Q: The target is a DUF7674 domain-containing protein from Kribbella, possibly a single domain of it: MITFAQLPSLLVEWFQSAEEPVRTLIRERPGEGAVLTFGIVSECFWWGIFEPALRVHDVDVIVRCLRVAERLLDEGDQVIQDALVVRVLDYLSDPSWQEVVRLYSGPKA

The starting nanobody, numbered sequentially along the chain, is: QVQLAETGGGLVQPGGARTLSCAASESVSSFDILGWYRQAPGKPRELVAEIAGRGITTYGDSLKGRFTISRDNAANTVNLQMNNLAPEDTALYYCNALLFGPGGTRDYWGQGTQVTVSS

Predicted starting complex, target first:
């Protein structure tokens, strides 16, 4: 099980480009717990990595983002899962992204 | 522009209860984090409660159990139920909404509503 406390460092490990956005978010919102996790998922992962990759059709990054999302939905704690559902899955349901998601998603997405 | 309007403040006797409400000009479900902060005279602004996602909450130190934050999507409000109020709860209470986005974090604040607990 992946805990919400582990997520900031795991995201940076999975995507080096997230290091500065994650560090900035933590510095500007000192504190911990469930509420910070929404910032990591929304600002750092979705807006920082996944949505830009979708816009430019960067297939390699899209596939990695889908795998990360699927793993977090399968192995993440309830805080992580809630953040994924409310932000990432909700955004991916937009018709603009449905064809891309269908082509590259696994059985969980 | 996003506008937040607090209501429900006023004078309360010690031990009393009060519900604060914050109405938003946009859907409350569109924000990442909604919250209440307070500032007593001569003190810094402090977190009272925050709510995110489908109902995950965080409370300021020692306020859990007495204070409860909730979100009402139908009324488009975020509410703070305060119980067993004491003079140290006297403060200006602010509604806050937070949105994470591609240009960074955007904070929105209401003007505040005064809660005064008399002795």
């Amino acid at each position: 099980m992946i805990t919400f406390a582990q997520l900031p460092s795991l995201l940076v490990e999975w995507f080096q480009s997230a290091e500065e956005p994650v560090r900035t978010l933590i510095r500007e919102r000192p504190g911990e717990g469930a509420v910070l996790t929404f910032g990591i998922v929304s600002e750092c992962f979705w807006w920082g990595i996944f949505e830009p990759a979708l816009r430019v059709h960067d297939v390699d990054v899209i596939v990695r983002c889908l795998r990360v999302a699927e793993r977090l939905l399968d192995e993440g704690d309830q805080v992580i899962q809630d953040a994924l559902v409310v932000r990432v899955l909700d955004y991916l349901s937009d018709p603009s992204w449905q064809e891309v998601v269908r082509l590259y998603s696994g059985p969980k997405a | 522009q996003v506008q937040l309007a607090e209501t429900g403040g006023g004078l309360v006797q010690p031990g009393g209860a009060r519900t604060l409400s914050c109405a938003a000009s946009e859907s409350v479900s569109s924000f990442d984090i909604l919250g209440w902060y307070r500032q007593a005279p001569g003190k810094p602004r402090e977190l009272v409660a925050e709510i995110a996602g489908r109902g995950i909450t965080t409370y300021g130190d020692s306020l859990k159990g007495r204070f409860t934050i909730s979100r009402d999507n139908a009324a488009n409000t975020v509410n703070l139920q305060m119980n067993n109020l004491a003079p140290e709860d006297t403060a200006l209470y602010y509604c806050n909404a937070l949105l994470f986005g591609p240009g960074g974090t955007r904070d929105y604040w209401g003007q505040g509503t005064q809660v005064t607990v008399s002795s």

A: Every structure and outcome here is computed by a model, and none is measured.

Q: The first candidate is p.Leu98Phe in the binder's CDR3, where leucine rests against target Arg29. What happens?

A: It is predicted to bind worse, and the model cannot place it reliably. A bulky, rigid ring may not fit here.

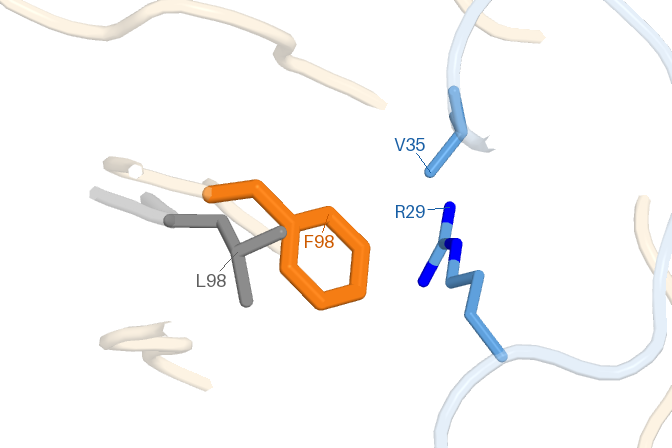
The change p.Leu98Phe near target Arg29 and Val35, with the old side chain gray, the new one orange and target residues blue. Dashes in these pictures mark polar contacts in a single prediction; only those that persist from model to model count as bonds in the text.

Q: What about p.Asp32Glu, p.Ile56Phe and p.Asp107Pro? Asp32 in CDR1 forms a salt bridge with target Arg87, Asp107 in CDR3 forms one with target Arg29, and Ile56 in CDR2 touches target Ala34 and Phe38.

A: The predicted effect is negative, with no dependable pose. Proline cannot keep the salt bridge, though any of the three changes could be responsible.

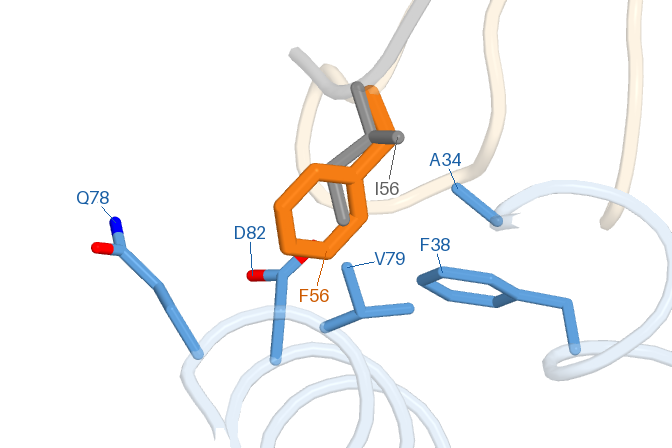
The change p.Ile56Phe, laid onto the earlier pose, with target Ala34, Phe38 and Asp82.

Q: Next come p.Ser29Gly, p.Ile56Leu and p.Phe100Trp. The binder's Ser29 has no lasting contact. Phe100, in CDR3, lies along target Phe38, Gly39, Ser42 and Glu43, with a backbone hydrogen bond to Trp47.

A: This is a poorer predicted binder, and its placement is uncertain. Tryptophan might crowd the target helix, but its effect is not isolated.

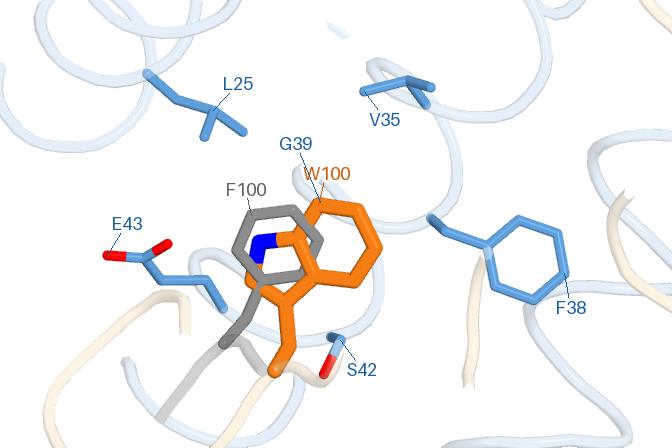
The change p.Phe100Trp with target Phe38, Gly39, Ser42 and Glu43.

Q: And p.Arg54Asn with p.Pro102Met? Arg54 in CDR2 holds target Asp82 through a salt bridge and a backbone hydrogen bond, while Pro102 in CDR3 leans on target Trp47.

A: The pair is predicted to destabilize the complex, and no clear pose emerges. Losing the charge opposite Asp82 is one plausible cause.

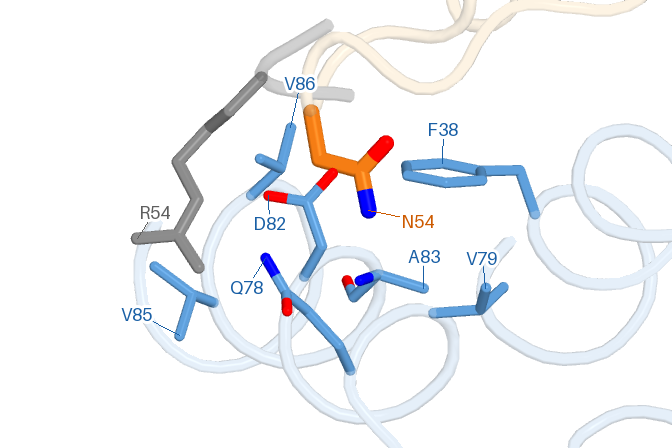
The change p.Arg54Asn, laid onto the earlier pose, with target Asp82, Val85 and Val86.

Q: What does p.Ile56Val do alone, shortening the side chain that meets target Ala34 and Phe38?

A: By the model, it is less likely to bind, and its position is unresolved. Valine may give up some packing while remaining too bulky to permit another fit. The starting design remains the running best.

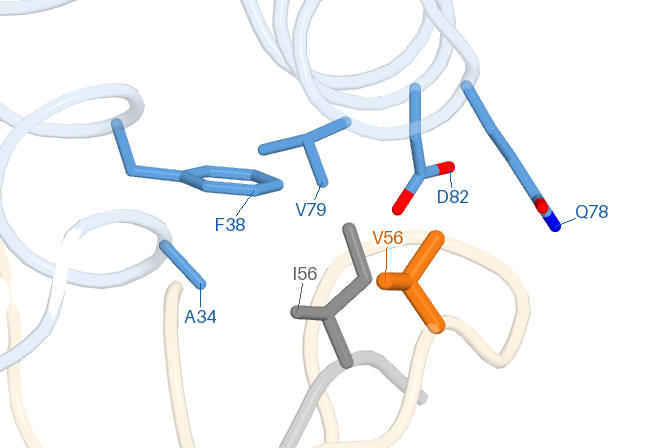
The change p.Ile56Val with target Ala34 and Phe38.

Q: The next candidate combines p.Ala52Thr, p.Ile56Ala and p.Pro102Arg. Ala52 in CDR2 touches target Phe38, Ile56 touches Ala34 and Phe38, and Pro102 touches Trp47.

A: It is predicted to bind better and becomes the running best, carrying all three forward. The pose shifts. Thr52 keeps target Phe38 and adds a hydrogen bond to Asp82. Ala56 now lies against target Gln78 and Val79, its backbone also bonding to Asp82, and Arg102 stays on Trp47.

The binder's Asp32 and Ile33 gain contact with target Phe38, and Ile33 with Ala34. Its Glu50, Leu98 and Phe100 lose their packing against target Val35, Arg29 and Glu43, respectively. A small residue at 56 and a hydroxyl at 52 may together let CDR2 settle around Asp82.

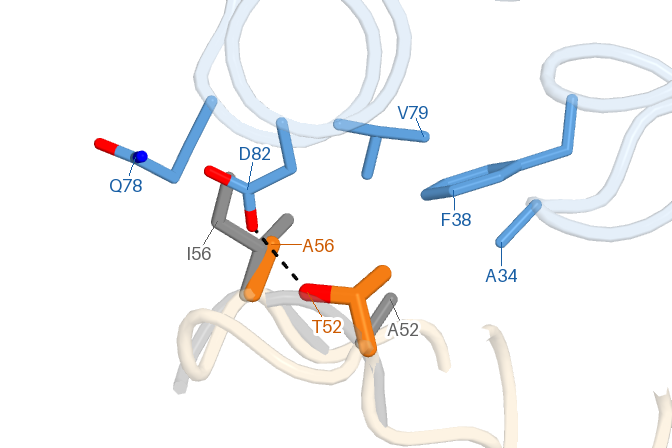
The changes p.Ile56Ala and p.Ala52Thr, with the old binder laid onto the new pose, beside target Phe38, Gln78, Val79 and Asp82.

Q: Suppose p.Thr52Ala reverses just one of those, removing the threonine that contacts target Phe38 and Asp82.

A: The predicted effect is negative, and the pose becomes unreliable. This isolates a contribution from Thr52, probably its hydrogen bond to Asp82, which alanine's side chain cannot make.

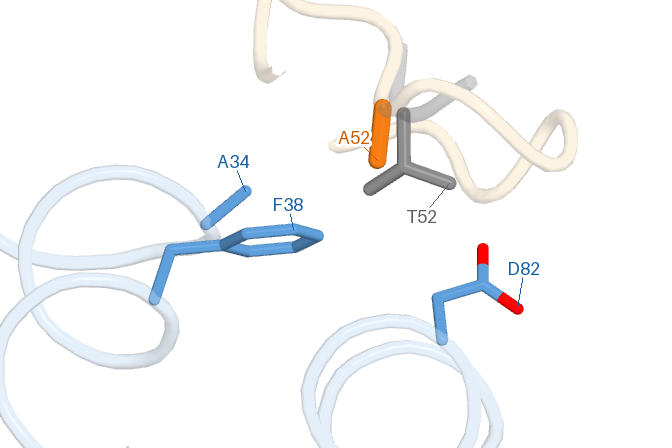
The change p.Thr52Ala with target Ala34, Phe38 and Asp82.

Q: And reversing the other two, with p.Ala56Ile and p.Arg102Pro? Ala56 meets target Gln78, Val79 and Asp82, and Arg102 meets Trp47.

A: That candidate is predicted to bind worse, with no settled placement. Thr52 alone therefore falls short of the running best. Isoleucine may be too large for the shifted fit, though proline could also matter.

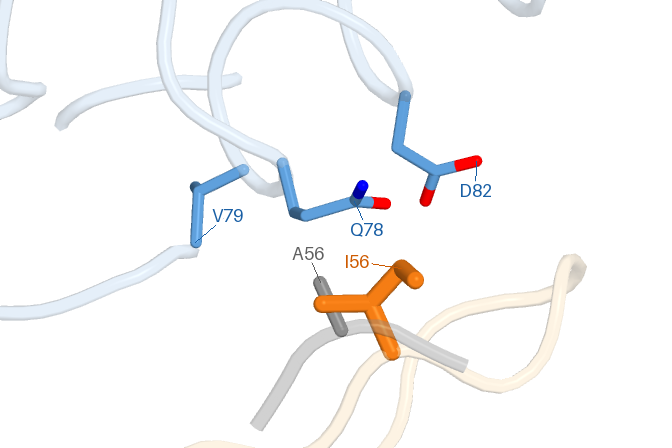
The change p.Ala56Ile with target Gln78, Val79 and Asp82.

Q: How about p.Thr58Asp, p.Gly101Gln and p.Asp107Asn? Thr58 in CDR2 touches target Phe4, Gly101 in CDR3 grazes target Trp47 and Arg87, and Asp107 pairs with target Arg29.

A: It is a far poorer predicted binder that the model cannot position with confidence. A charge beside a nonpolar ring, a less flexible loop and a lost salt bridge could each contribute.

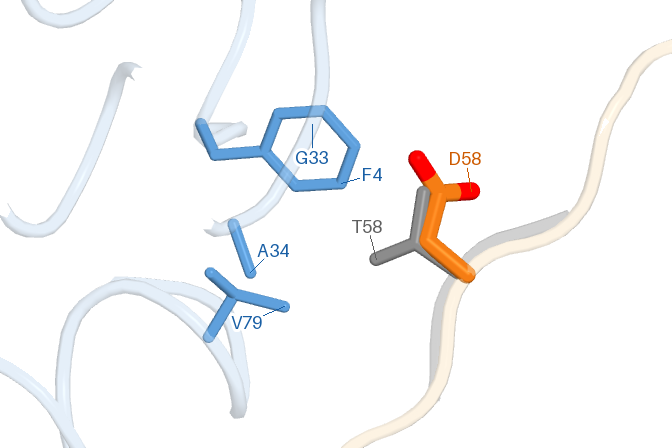
The change p.Thr58Asp with target Phe4, Ala34 and Val79.

Q: Now p.Thr58Ser and p.Phe100Leu. Thr58 rests on target Phe4, and Phe100 in this pose covers target Val35, Phe38 and Gly39, its backbone bonding to Arg87.

A: These are predicted to destabilize the complex, leaving the pose in doubt. Both trim nonpolar surface, which may weaken packing at either site.

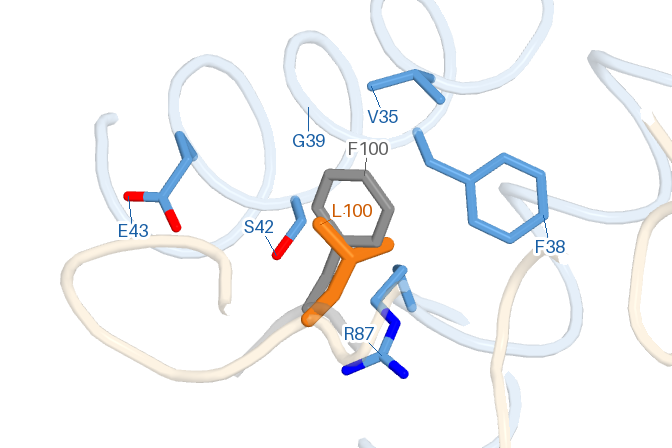
The change p.Phe100Leu with target Val35, Phe38, Gly39 and Arg87.

Q: What of p.Arg102His, at the residue lying against target Trp47?

A: The predicted effect is about neutral, so the running best keeps arginine. Histidine also contacts Trp47, suggesting that either flat side-chain group can lie against the indole ring.

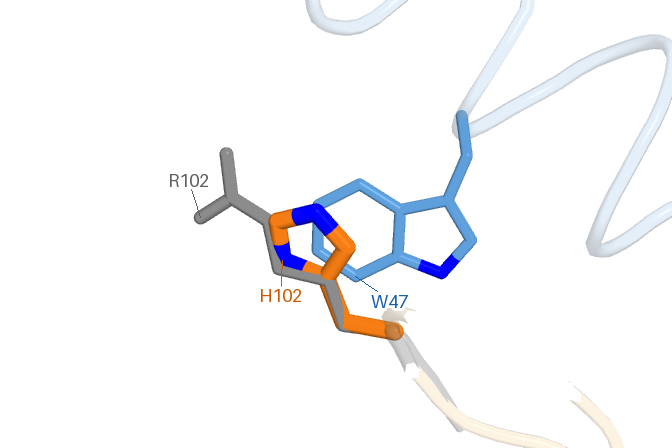
The change p.Arg102His with target Trp47.

Q: Then p.Glu50Asp, p.Thr52Ile and p.Thr58Ile, all in CDR2? Glu50 hydrogen-bonds to the backbone of target Ala34 and Val35, Thr52 engages Phe38 and Asp82, and Thr58 touches Phe4.

A: The model finds this candidate much less likely to bind and offers no trustworthy pose. Aspartate may not reach that backbone, and isoleucine at 52 lacks the hydroxyl for Asp82, but the effects cannot be separated.

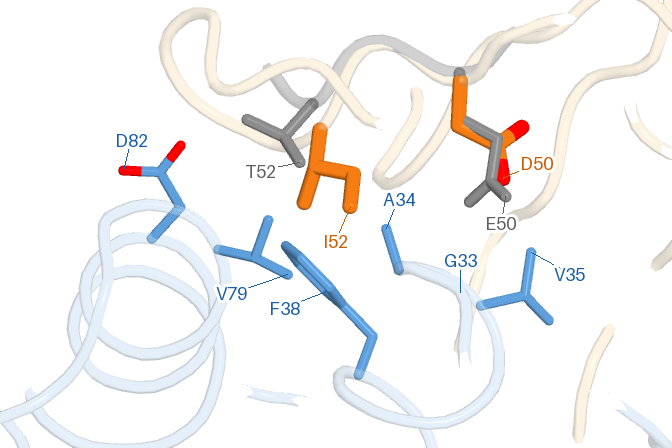
The changes p.Thr52Ile and p.Glu50Asp, laid onto the earlier pose, with target Ala34, Val35, Phe38 and Asp82.

Q: Consider p.Ile33Thr, p.Arg54Asn and p.Phe100Tyr. Ile33 in CDR1 meets target Ala34, Val35 and Phe38. Arg54 pairs with target Asp82 and lies along Val85 and Val86, while Phe100 covers Val35, Phe38 and Gly39.

A: Together they are predicted to bind far worse, and placement is uncertain. The candidate puts hydroxyls against a nonpolar patch and removes a salt bridge, and either could be costly.

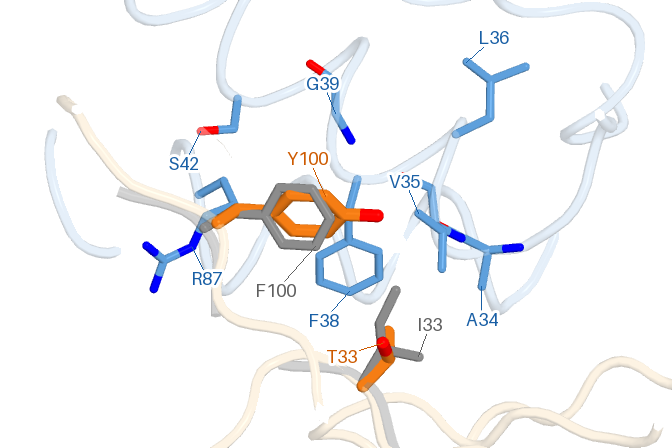
The changes p.Phe100Tyr and p.Ile33Thr, laid onto the earlier pose, with target Ala34, Val35, Phe38 and Gly39.

Q: And p.Phe100Ser by itself, replacing the ring over target Val35, Phe38 and Gly39?

A: The predicted effect is strongly negative, with no convincing pose. A small polar side chain probably leaves that patch uncovered.

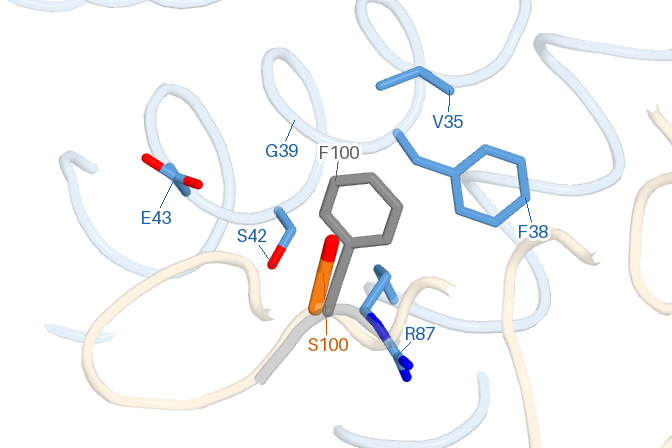
The change p.Phe100Ser with target Val35, Phe38 and Gly39.

Q: Next are p.Ile33Val and p.Gly104Asn. Ile33 contacts target Ala34, Val35 and Phe38, and Gly104 in CDR3 only brushes target Glu43.

A: This is a far better predicted binder, and both changes enter the running best. Val33 keeps the same partners, Asn104 has no persistent contact, and the binder's Glu50 gains contact with target Gly33. Valine might allow closer seating, or asparagine might shape the loop, but the contacts do not explain so large a gain.

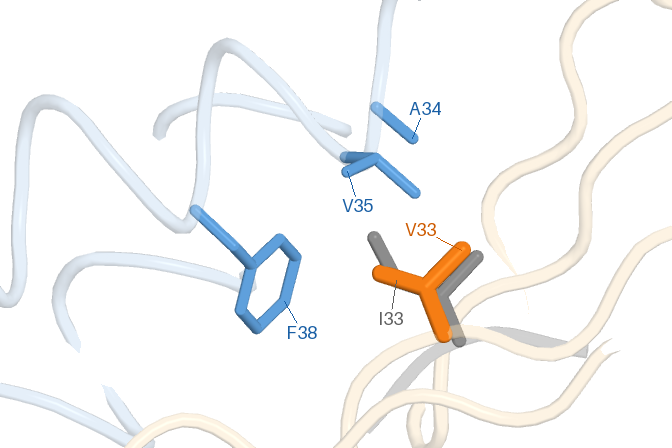
The change p.Ile33Val with target Ala34, Val35 and Phe38.

Q: What about p.Leu99Gln, p.Phe100Ile and p.Arg102Glu in CDR3? Leu99 grazes target Arg87. Phe100 spans target Val35, Phe38, Gly39, Ser42 and Glu43, with a backbone bond to Arg87. Arg102 lies on target Trp47, close to the similarly charged Arg55.

A: By the model, it is about equally likely to bind, so the running best stands. The pose is different, however. Gln99 has no stable partner, Ile100 meets target Ala34, Val35 and Phe38, and Glu102 lightly contacts target Gln78, Val79 and Asp82. Another hydrophobic residue can apparently serve at 100 in this rearranged fit.

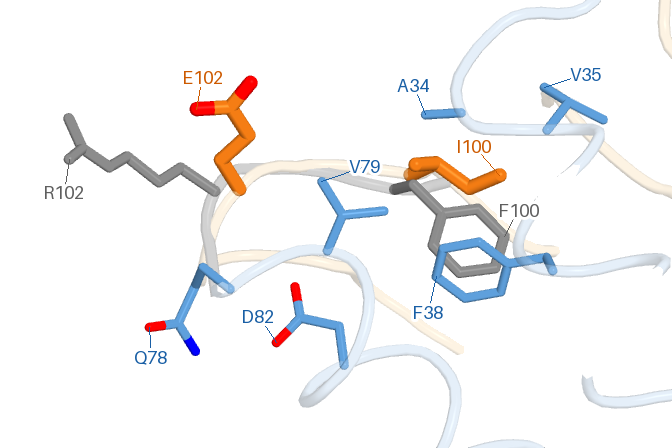
The changes p.Phe100Ile and p.Arg102Glu, with the old binder laid onto the new pose, beside target Val35, Phe38, Gln78 and Asp82.

Q: How does p.Leu98Val fare, with the leucine now touching target Val35?

A: It is predicted to stabilize the complex and joins the running best. Val98 still touches Val35, so no new contact explains the gain. Given the earlier result with phenylalanine, this site may prefer a compact side chain, and valine also suits a beta strand.

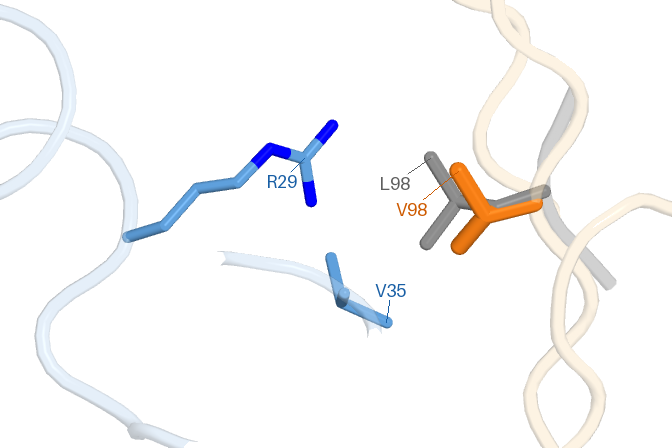
The change p.Leu98Val with target Arg29 and Val35.

Q: And p.Val33Ile, p.Thr52Asn and p.Arg102Pro? Val33 meets target Ala34, Val35 and Phe38, and Thr52 touches Phe38 and bonds to Asp82. Arg102 lies on target Trp47 near Arg55 and forms a salt bridge with Glu51.

A: The candidate is predicted to bind much worse. Ile33 loses target Ala34, Asn52 only skims Asp82, and Pro102 keeps Trp47 without the salt bridge. The binder's Glu50 also loses target Gly33, and Ala56 loses Gln78 and Val79. CDR2 seems to loosen, though no single change can be blamed.

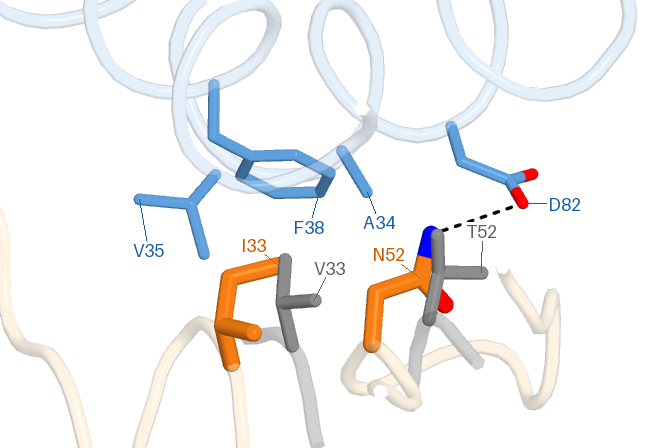
The changes p.Val33Ile and p.Thr52Asn with target Ala34, Val35, Phe38 and Asp82.

Q: Which design is best overall?

A: The one carrying p.Ile33Val, p.Ala52Thr, p.Ile56Ala, p.Leu98Val, p.Pro102Arg and p.Gly104Asn. It is predicted to bind far better than the start, with a confidently modelled interface. Its sequence is: QVQLAETGGGLVQPGGARTLSCAASESVSSFDVLGWYRQAPGKPRELVAEITGRGATTYGDSLKGRFTISRDNAANTVNLQMNNLAPEDTALYYCNAVLFGRGNTRDYWGQGTQVTVSS

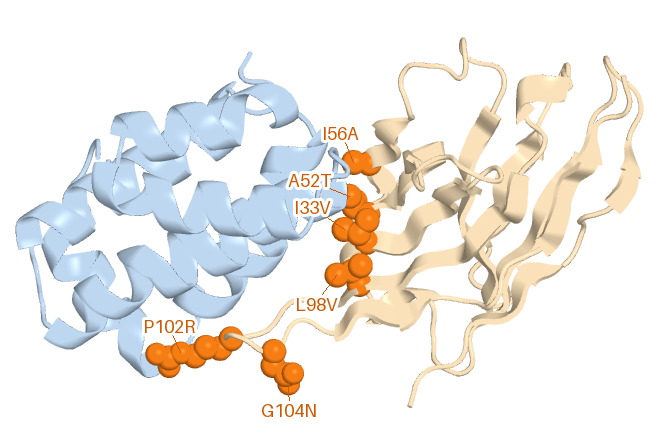
The whole final complex, with the target pale blue, the binder pale orange and side chains that differ from the start as orange spheres.

Q: What does this target want from a binder?

A: The predictions favor nonpolar cover for target Ala34, Val35, Phe38 and Gly39, supplied by compact valines at binder positions 33 and 98 and a large hydrophobic residue at 100. They also favor surrounding target Asp82 with the binder's Thr52 hydroxyl, Arg54 charge and the backbone of a small Ala56.

Around that core, the binder's Glu50 bonds to the backbone of target Ala34 and Val35, and its Asp32 and Asp107 pair with target Arg87 and Arg29. Binder Thr58 meets target Phe4, Thr105 bonds to target Glu43, and arginine or histidine at 102 lies against target Trp47.

The clearest things to avoid, by the predictions, are a bulky ring at 98, a small polar residue at 100 and loss of the hydroxyl at 52. Bulk at 56 and removal of the charges at 54 or 107 also look unfavorable, though that evidence comes largely from combined changes.